# Designing a minibinder for the molybdenum cofactor carrier

The target is the molybdenum cofactor carrier from Rhodospirillaceae bacterium.

Target sequence: MSSEPDSYVIDKIVSGGQTGVDRAALDAALRLGIECGGWCPLGRWAEDGEIAEHYPLQETESPDPAERTSLNVSESDGTLVLADEGLDDGSMLTVELAQKLGKSCLIFDFQGKGHVSDVRDWIVRDEVKILNVAGGRESTSPGIYELSIGFLTELFGSLKS

Starting binder sequence: DDFDDLLDEFLDDLDDEEAELVKKYLKFAKRTGIFKHFEATNKNASIEIEFDGEEVVIEIRYSDDDDDLTVTTLIYFDKNGFKFIEVKAEN

Every structure and every binding effect described here is a computational inference; none of it has been observed in an experiment.

## 1. Y25->D

Problem: In the starting design, binder residue Y25 sits on helix 2. It packs on G86, L87, I107 and D109 of the target and makes a hydrogen bond to D109. What happens when the substitution Y25->D replaces this large aromatic ring with a small, negatively charged side chain?

Solution: Computed binding goes up plainly, and the D25 design becomes the incumbent. D25 itself has no steady target contact in the model. The whole pose shifts: binder F28 now packs on D109 and Q111 but leaves L87, while L21 loses Q111 and K24 loses its salt bridge with E85. One plausible reason is that an acid is a poor neighbor for the target's D109, so the binder settles differently, but the contacts alone don't account for the gain.

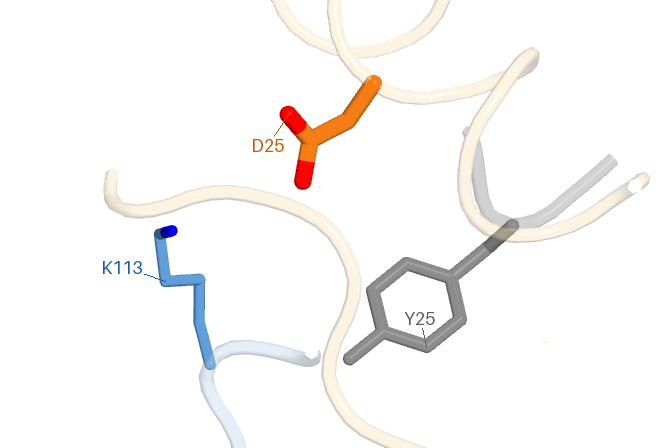
Close-up of Y25->D with the old binder laid onto the new pose, the old side chain in gray, the new one in orange and target residue K113 in blue. These views use one predicted model apiece and draw its polar contacts as dashes; only those that persist from model to model count as bonds in the text.

## 2. F38->Y

Problem: Binder residue F38, on helix 3, has no steady contact with the target in the incumbent. The substitution F38->Y keeps the aromatic ring and adds a hydroxyl group. Does that small dose of polarity matter here?

Solution: There is no real change in predicted binding, and the incumbent stays as it is. Y38 comes just within reach of the target's Q99 without settling against it. A residue that does little at the interface probably has little to lose or gain from one added hydroxyl.

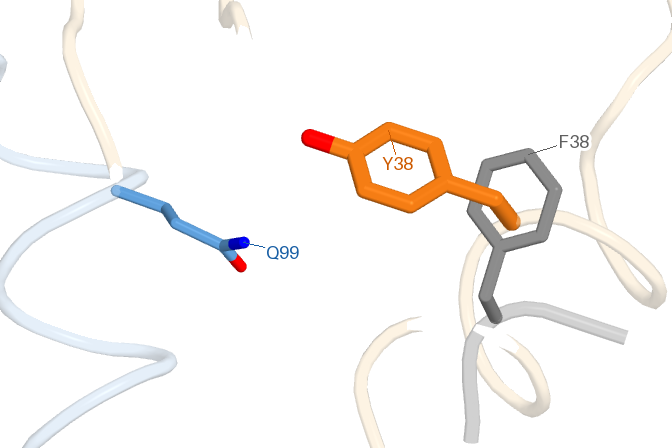
Close-up of F38->Y with target residue Q99.

## 3. A89->R

Problem: A89 lies on strand 4 of the binder, where its small side chain packs on the target's Q99. The substitution A89->R puts a long, positively charged side chain in its place. Can the extra reach find something useful?

Solution: Predicted binding holds level, so A89 remains in the incumbent. The arginine does find new partners: its side chain hydrogen-bonds to the backbone of K100 and packs on G102. It also brings positive charge close to a lysine, which may offset what the new contacts offer.

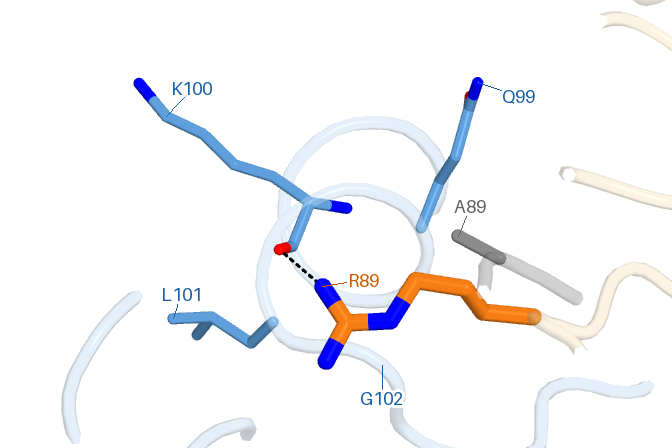
Close-up of A89->R with target residues Q99, K100, L101 and G102.

## 4. I58->L

Problem: I58 is on strand 2 of the binder and has no steady target contact. The substitution I58->L swaps one hydrophobic side chain for another of the same size but a different branching shape. Can a change away from the interface affect binding?

Solution: A large predicted gain follows, and L58 joins D25 in the incumbent. L58 touches the target no more than I58 did. The one contact gained is elsewhere, a backbone-to-backbone hydrogen bond between binder K83 and target G114. That seems too little to explain so large an effect; a subtle change in the binder's own packing is possible, but the contacts don't show it.

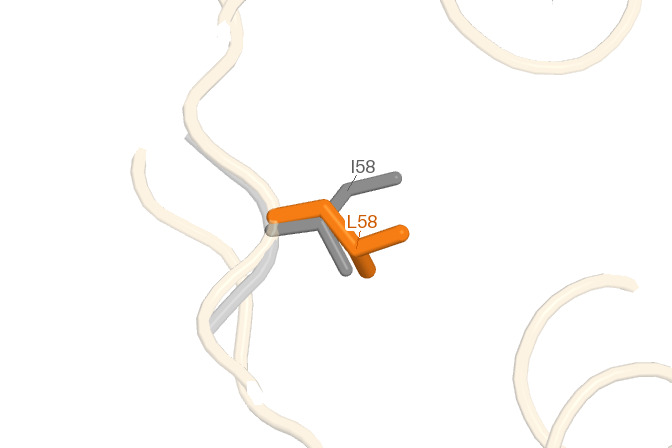
Close-up of I58->L, with no target residue close enough to be drawn.

## 5. F84->H

Problem: F84, on strand 4 of the binder, packs on the target's L106 and D118. The substitution F84->H keeps a ring but makes it smaller and more polar. Which does this spot prefer, the greasy ring or the polar one?

Solution: Computed binding goes down, and F84 stays. H84 still packs on L106 and D118 and adds F108, while K83 gains packing on G114 and E86 is no longer close to the like-charged D126. The contact list is therefore no shorter. The likelier problem is quality: histidine is less hydrophobic than phenylalanine and so a weaker match for L106.

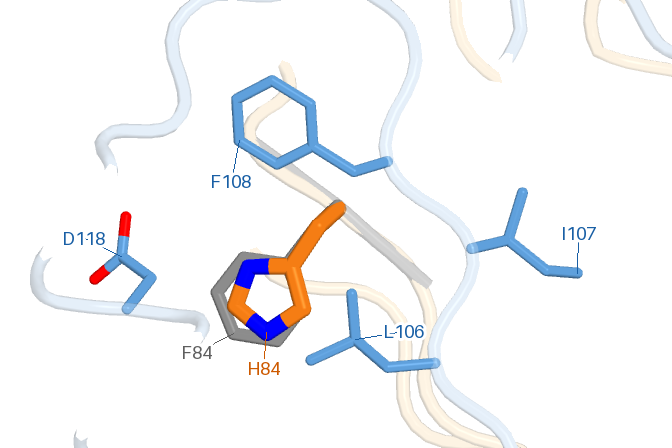
Close-up of F84->H with target residues L106, I107, F108 and D118.

## 6. F38->Y

Problem: The incumbent now carries L58 as well as D25, and F38 on helix 3 still has no steady target contact. Does the substitution F38->Y behave differently in this new setting?

Solution: Predicted binding is again essentially unchanged, and F38 is kept. Y38 has no steady contact with the target either. With neither side chain engaged, the added hydroxyl has nothing evident to act on.

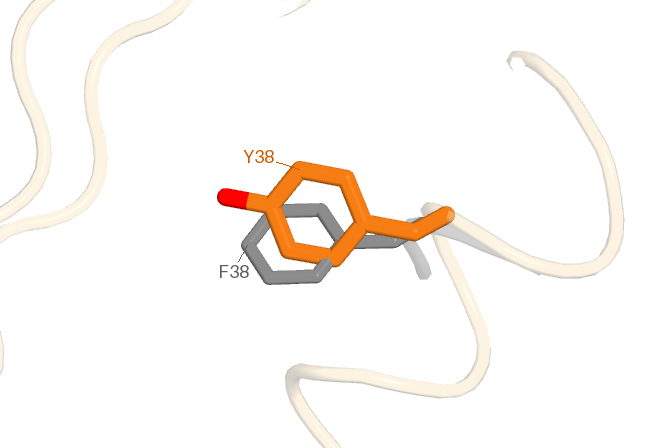
Close-up of F38->Y, with no target residue close enough to be drawn.

## 7. L69->E/A89->R

Problem: This round makes two substitutions together. L69, in a binder loop, only grazes the target's Q99, and A89 on strand 4 packs on that same residue. L69->E exchanges a hydrophobic side chain for an acid, and A89->R brings in a long basic one. What do they do as a pair?

Solution: The model gives a plain predicted gain, and the incumbent now carries D25, L58, E69 and R89. E69 has no steady target contact, while the side chain of R89 hydrogen-bonds to the backbone of K100. Farther off, D25 forms a salt bridge with the target's K113, and I34 packs on M92 and I107; N80 loses its packing on K113, and K83 loses its backbone hydrogen bond with G114. The opposite charges of D25 and K113 suit each other and may help. The credit can't be divided: A89->R alone was neutral, but in an earlier incumbent, and L69->E has not been tried alone.

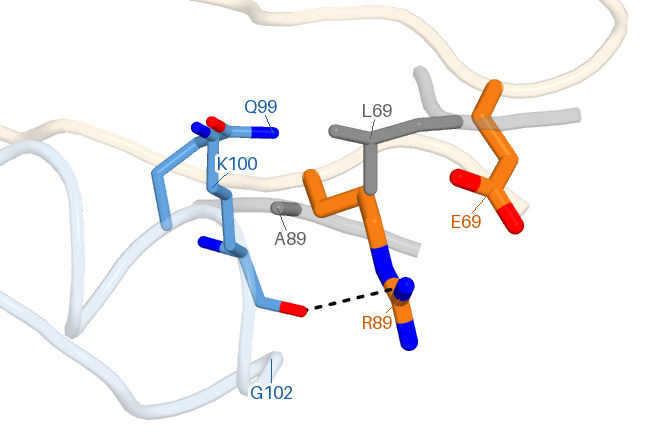
Close-up of L69->E/A89->R with target residues Q99, K100 and G102.

## 8. I34->F

Problem: I34, on helix 3 of the binder, now packs on the target's M92 and I107. The substitution I34->F offers a larger, aromatic side chain to the same hydrophobic pair. Is there room for it, and does it help?

Solution: Computed binding drops sharply, so I34 stays. F34 only brushes L87 and M92. The D25 salt bridge with K113 disappears, as do the packing of F38 on V95 and of F82 on G112, although F28 gains D109 and G112 and H37 gains E96. The bulkier ring probably doesn't fit where isoleucine did.

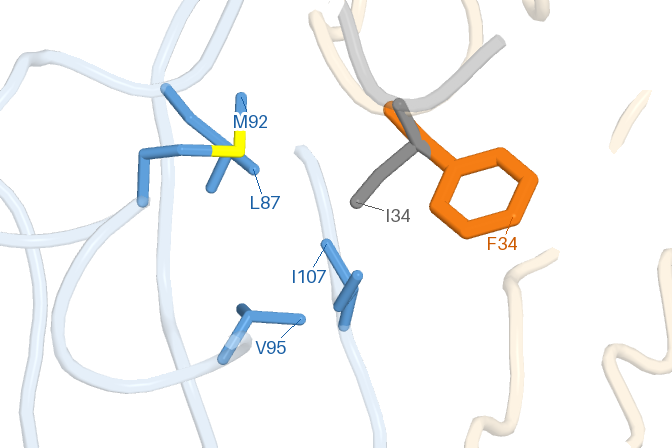
Close-up of I34->F with target residues L87, M92, V95 and I107.

## 9. K30->A

Problem: K30 is on helix 2 of the binder and has no steady target contact. The substitution K30->A removes its long, positively charged side chain. Is a residue that touches nothing on the target free to change?

Solution: The result is a large predicted loss, and K30 is retained. A30 makes no steady contact either, yet other parts of the interface move: D25 loses its salt bridge with K113, I34 loses I107 and F38 loses V95, while F28 gains G112 and N80 gains K113. The lost contacts fit the weaker prediction, but nothing in them shows why K30 matters.

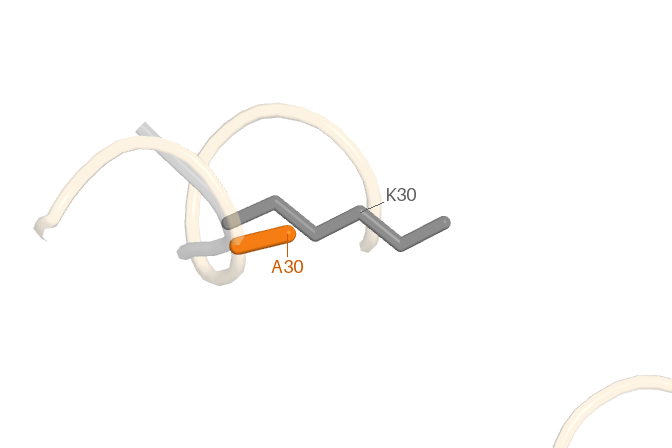
Close-up of K30->A, with no target residue close enough to be drawn.

## 10. G33->N/F38->Y

Problem: Two substitutions again arrive together. G33, in the binder loop between helices 2 and 3, lightly touches the target's M92. F38, on helix 3, now packs on V95. G33->N adds a polar side chain where there was none, and F38->Y adds a hydroxyl to the ring. How does the incumbent take both?

Solution: Predicted binding falls a long way, and neither substitution is kept. N33 makes only slight contact with L87 and M92, and Y38 has no steady contact. The D25 salt bridge with K113 and the packing of I34 on I107 are lost, while R89 gains a side-chain hydrogen bond to the backbone of Q99. The more polar tyrosine may suit V95 less well, but this pair can't show which change does the harm.

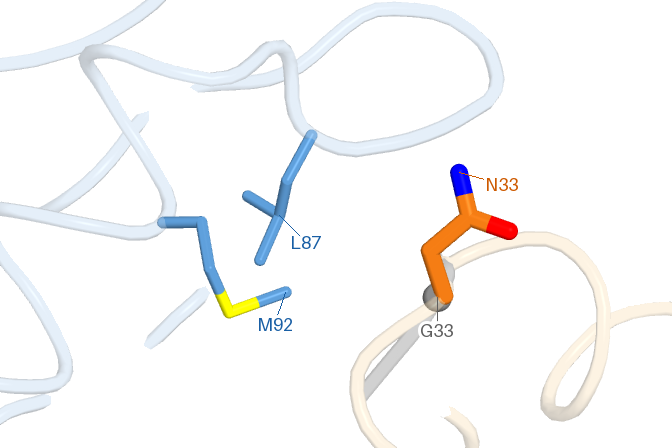
Close-up of G33->N with target residues L87 and M92.

## 11. F28->N

Problem: F28, on helix 2 of the binder, makes only light contact with the target's Q111 and K113 in the incumbent. Both of those are polar. Would a polar side chain, introduced by F28->N, serve better than the aromatic ring?

Solution: It does not: the model predicts a large loss, and F28 remains. N28 has no steady target contact. Also gone are the D25 salt bridge with K113, the backbone hydrogen bond between T32 and L87, and the packing of I34 on M92. R89 gains a hydrogen bond to the backbone of Q99 and packing on G102. Asparagine is smaller and far less hydrophobic, so it probably can't replace what the ring contributes, even at a lightly touched site.

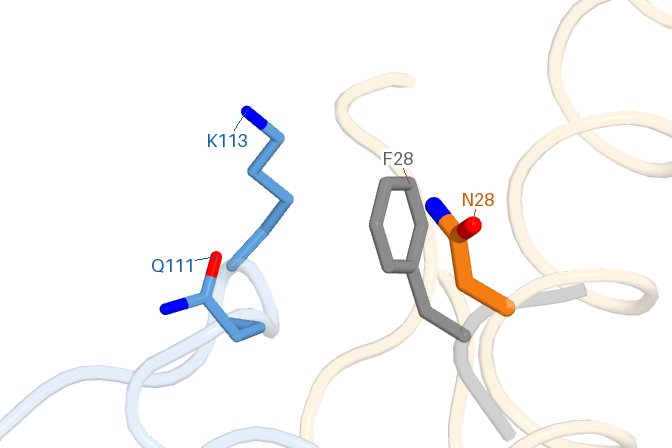
Close-up of F28->N with target residues Q111 and K113.

## 12. F84->H

Problem: F84 on strand 4 still packs on the target's L106 and D118, but the incumbent around it now has E69 and R89. Does the substitution F84->H fare any differently here?

Solution: Computed binding goes down once more, to a plain rather than drastic degree, and F84 is kept. H84 packs on L106, F108 and D118. I34 gains V95, K83 gains G114 and E86 gains L106, while F38 loses V95. As before, histidine's greater polarity is the likely drawback beside L106, since the number of contacts doesn't explain the drop.

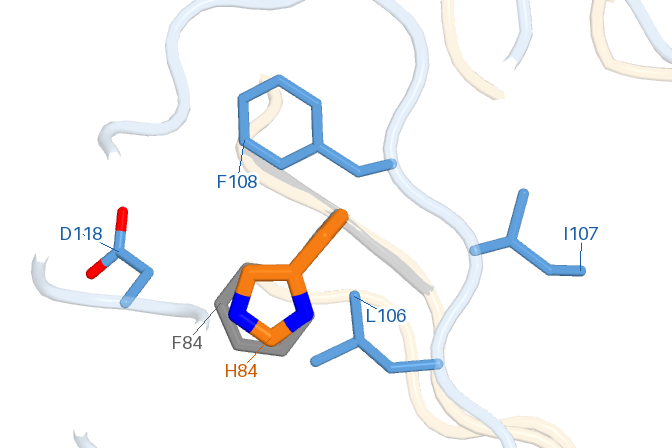
Close-up of F84->H with target residues L106, I107, F108 and D118.

## 13. F28->N/G33->N

Problem: This round places an asparagine at two binder positions. F28 on helix 2 lightly touches Q111 and K113 of the target, and G33 in the following loop lightly touches M92. Can two polar side chains make up together for the ring that is removed?

Solution: Predicted binding drops heavily, and the incumbent stands. N33 does gain a direct partner, packing on L87 and hydrogen-bonding through its side chain to that residue's backbone, but N28 has no steady contact. The T32 backbone hydrogen bond with L87, the D25 salt bridge with K113 and the packing of F38 on V95 all vanish. I34 gains L87, and R89 gains the backbone of Q99 and packing on G102. F28->N is already harmful alone in this incumbent, so the loss of the ring probably contributes; the share due to N33 is not separable here.

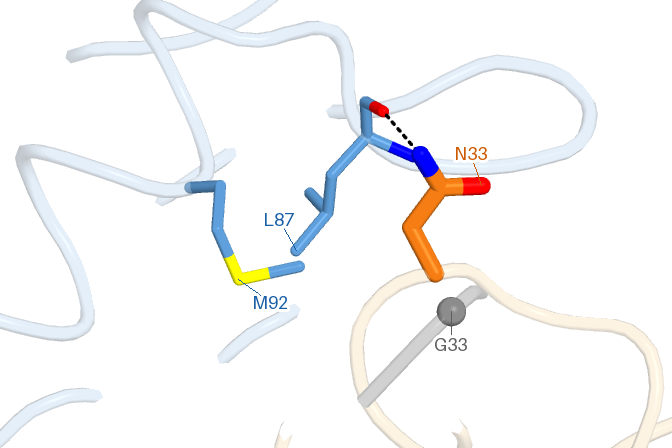
Close-up of G33->N with target residues L87 and M92.

## 14. G33->N

Problem: G33 sits in the loop after helix 2 and barely meets the target's M92. Here the substitution G33->N is made by itself. What does a side chain do at a position that has none?

Solution: On its own it brings a large predicted loss, and G33 stays. N33 packs on M92, so the direct contact actually improves. Elsewhere, D25 loses K113, T32 loses its backbone hydrogen bond with L87, and V87 loses V95, against gains for I34 on L87, N80 on K113 and R89 on G102. Glycine is the smallest and most flexible residue, and the loop probably needs one or both of those qualities.

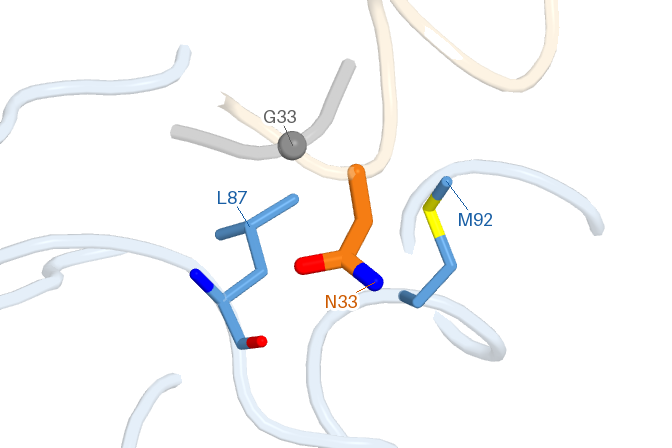
Close-up of G33->N with target residues L87 and M92.

## 15. I85->V

Problem: I85, on strand 4 of the binder, packs on the target's I107 and shares a backbone-to-backbone hydrogen bond with it. The substitution I85->V trims the side chain by a single carbon. Is so slight a cut tolerated?

Solution: The model says no, with a steep fall in computed binding, and I85 remains. V85 keeps both the packing and the backbone hydrogen bond with I107. The losses lie elsewhere: D25 from K113, I34 from M92 and F38 from V95, while H37 gains E96 and both packs on and hydrogen-bonds to Q99. Valine's smaller size may fill the space against I107 less well, though the size of the drop is not explained by that alone.

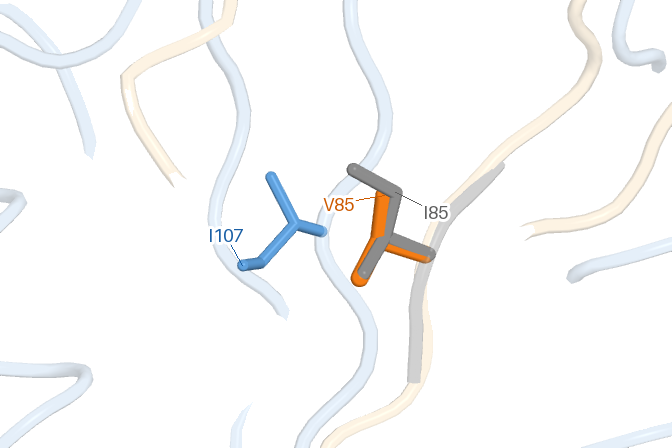
Close-up of I85->V with target residue I107.

## 16. K30->A/E54->D

Problem: K30 on helix 2 and E54 in a binder loop both lack steady target contacts. K30->A removes a positive charge, while E54->D keeps the negative charge on a shorter side chain. What does the pair do?

Solution: A large predicted loss results, and both original residues stay. Neither A30 nor D54 touches the target steadily. D25 loses its salt bridge with K113, and F38 moves from V95 to Q99, while F28 gains G112 and H37 gains E96. K30->A alone is just as plainly unfavorable, so it may account for much of this; the effect of E54->D stays unknown.

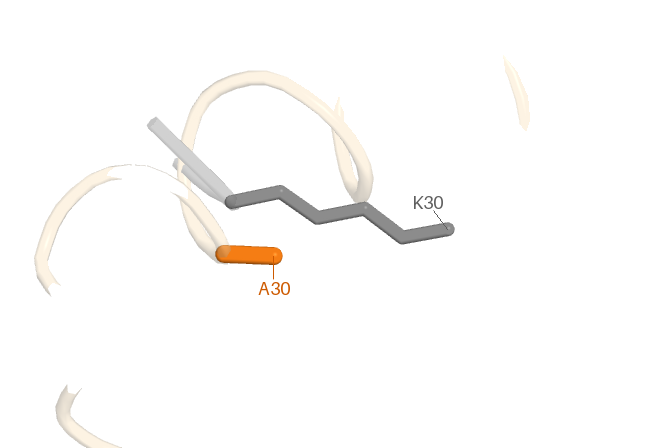
Close-up of K30->A, with no target residue close enough to be drawn.

## 17. E86->A

Problem: E86, on strand 4 of the binder, forms a salt bridge with the target's R125 but also lies close to the like-charged D126. The substitution E86->A removes the charge, and with it both the attraction and the repulsion. Which matters more?

Solution: Computed binding collapses, and E86 is kept. The model can no longer place the binder on the target with any confidence, so there are no new contacts to interpret. Losing the opposite charge that pairs with R125 is the likely reason, and it seems to outweigh any relief near D126.

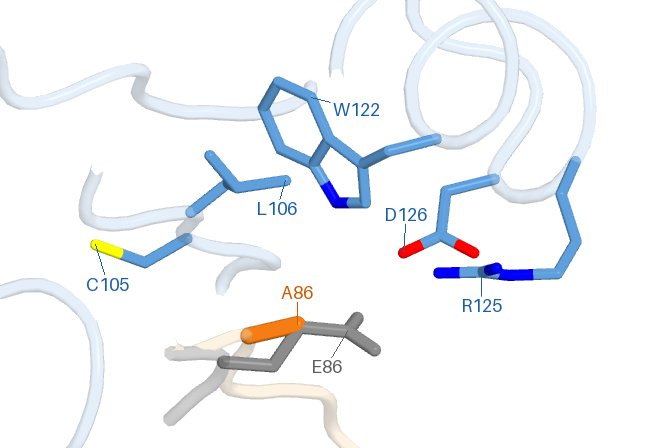
Close-up of E86->A with target residues C105, L106, W122, R125 and D126.

## What this target wants from a binder

The best design overall is the one from round 7, which carries Y25->D, I58->L, L69->E and A89->R. Its predicted binding is far better than that of the starting design.

Final binder sequence: DDFDDLLDEFLDDLDDEEAELVKKDLKFAKRTGIFKHFEATNKNASIEIEFDGEEVVLEIRYSDDDDDETVTTLIYFDKNGFKFIEVKREN

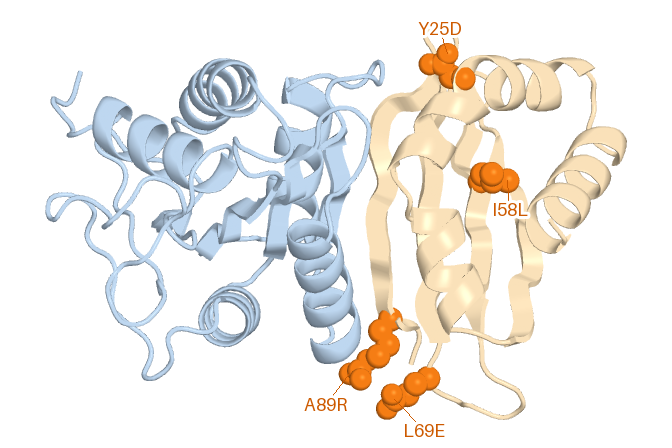
The whole final complex, with the target in pale blue, the binder in pale orange and the side chains that differ from the start as orange spheres.

The predictions favor a strand 4 that keeps its alternating character. At position 84 they prefer phenylalanine to histidine beside L106 and D118, in both incumbents tested. At 85 they prefer isoleucine to the slightly smaller valine against I107. At 86 they favor an acid facing R125, despite D126 nearby. The same strand also pairs through its backbone with C105, I107 and K113, and K83 forms a salt bridge with D118; those features were not tested directly.

On the helical side, the predictions favor isoleucine at 34, against M92 and I107, over a bulkier ring. They favor phenylalanine over asparagine at 28, glycine over asparagine at 33, and lysine over alanine at 30, even though 30 touches nothing on the target. An acid at 25 does better than tyrosine, and in the final design it pairs with K113. That salt bridge is missing from every heavily weakened variant whose pose could be read, which makes it a useful warning sign, though not a proven cause.

Some points stay open. Tyrosine at 38 is neutral where that residue is idle, but has not been tried alone where it packs on V95. Arginine at 89 is neutral alone and favorable only alongside glutamate at 69, in a different incumbent. Leucine at 58 helps greatly for reasons the contacts don't reveal.

What the predictions advise against is removing the charge facing R125, putting polar residues in place of the aromatic ones at 28 and 84, adding a side chain at 33, and assuming that a residue without target contacts is free to change.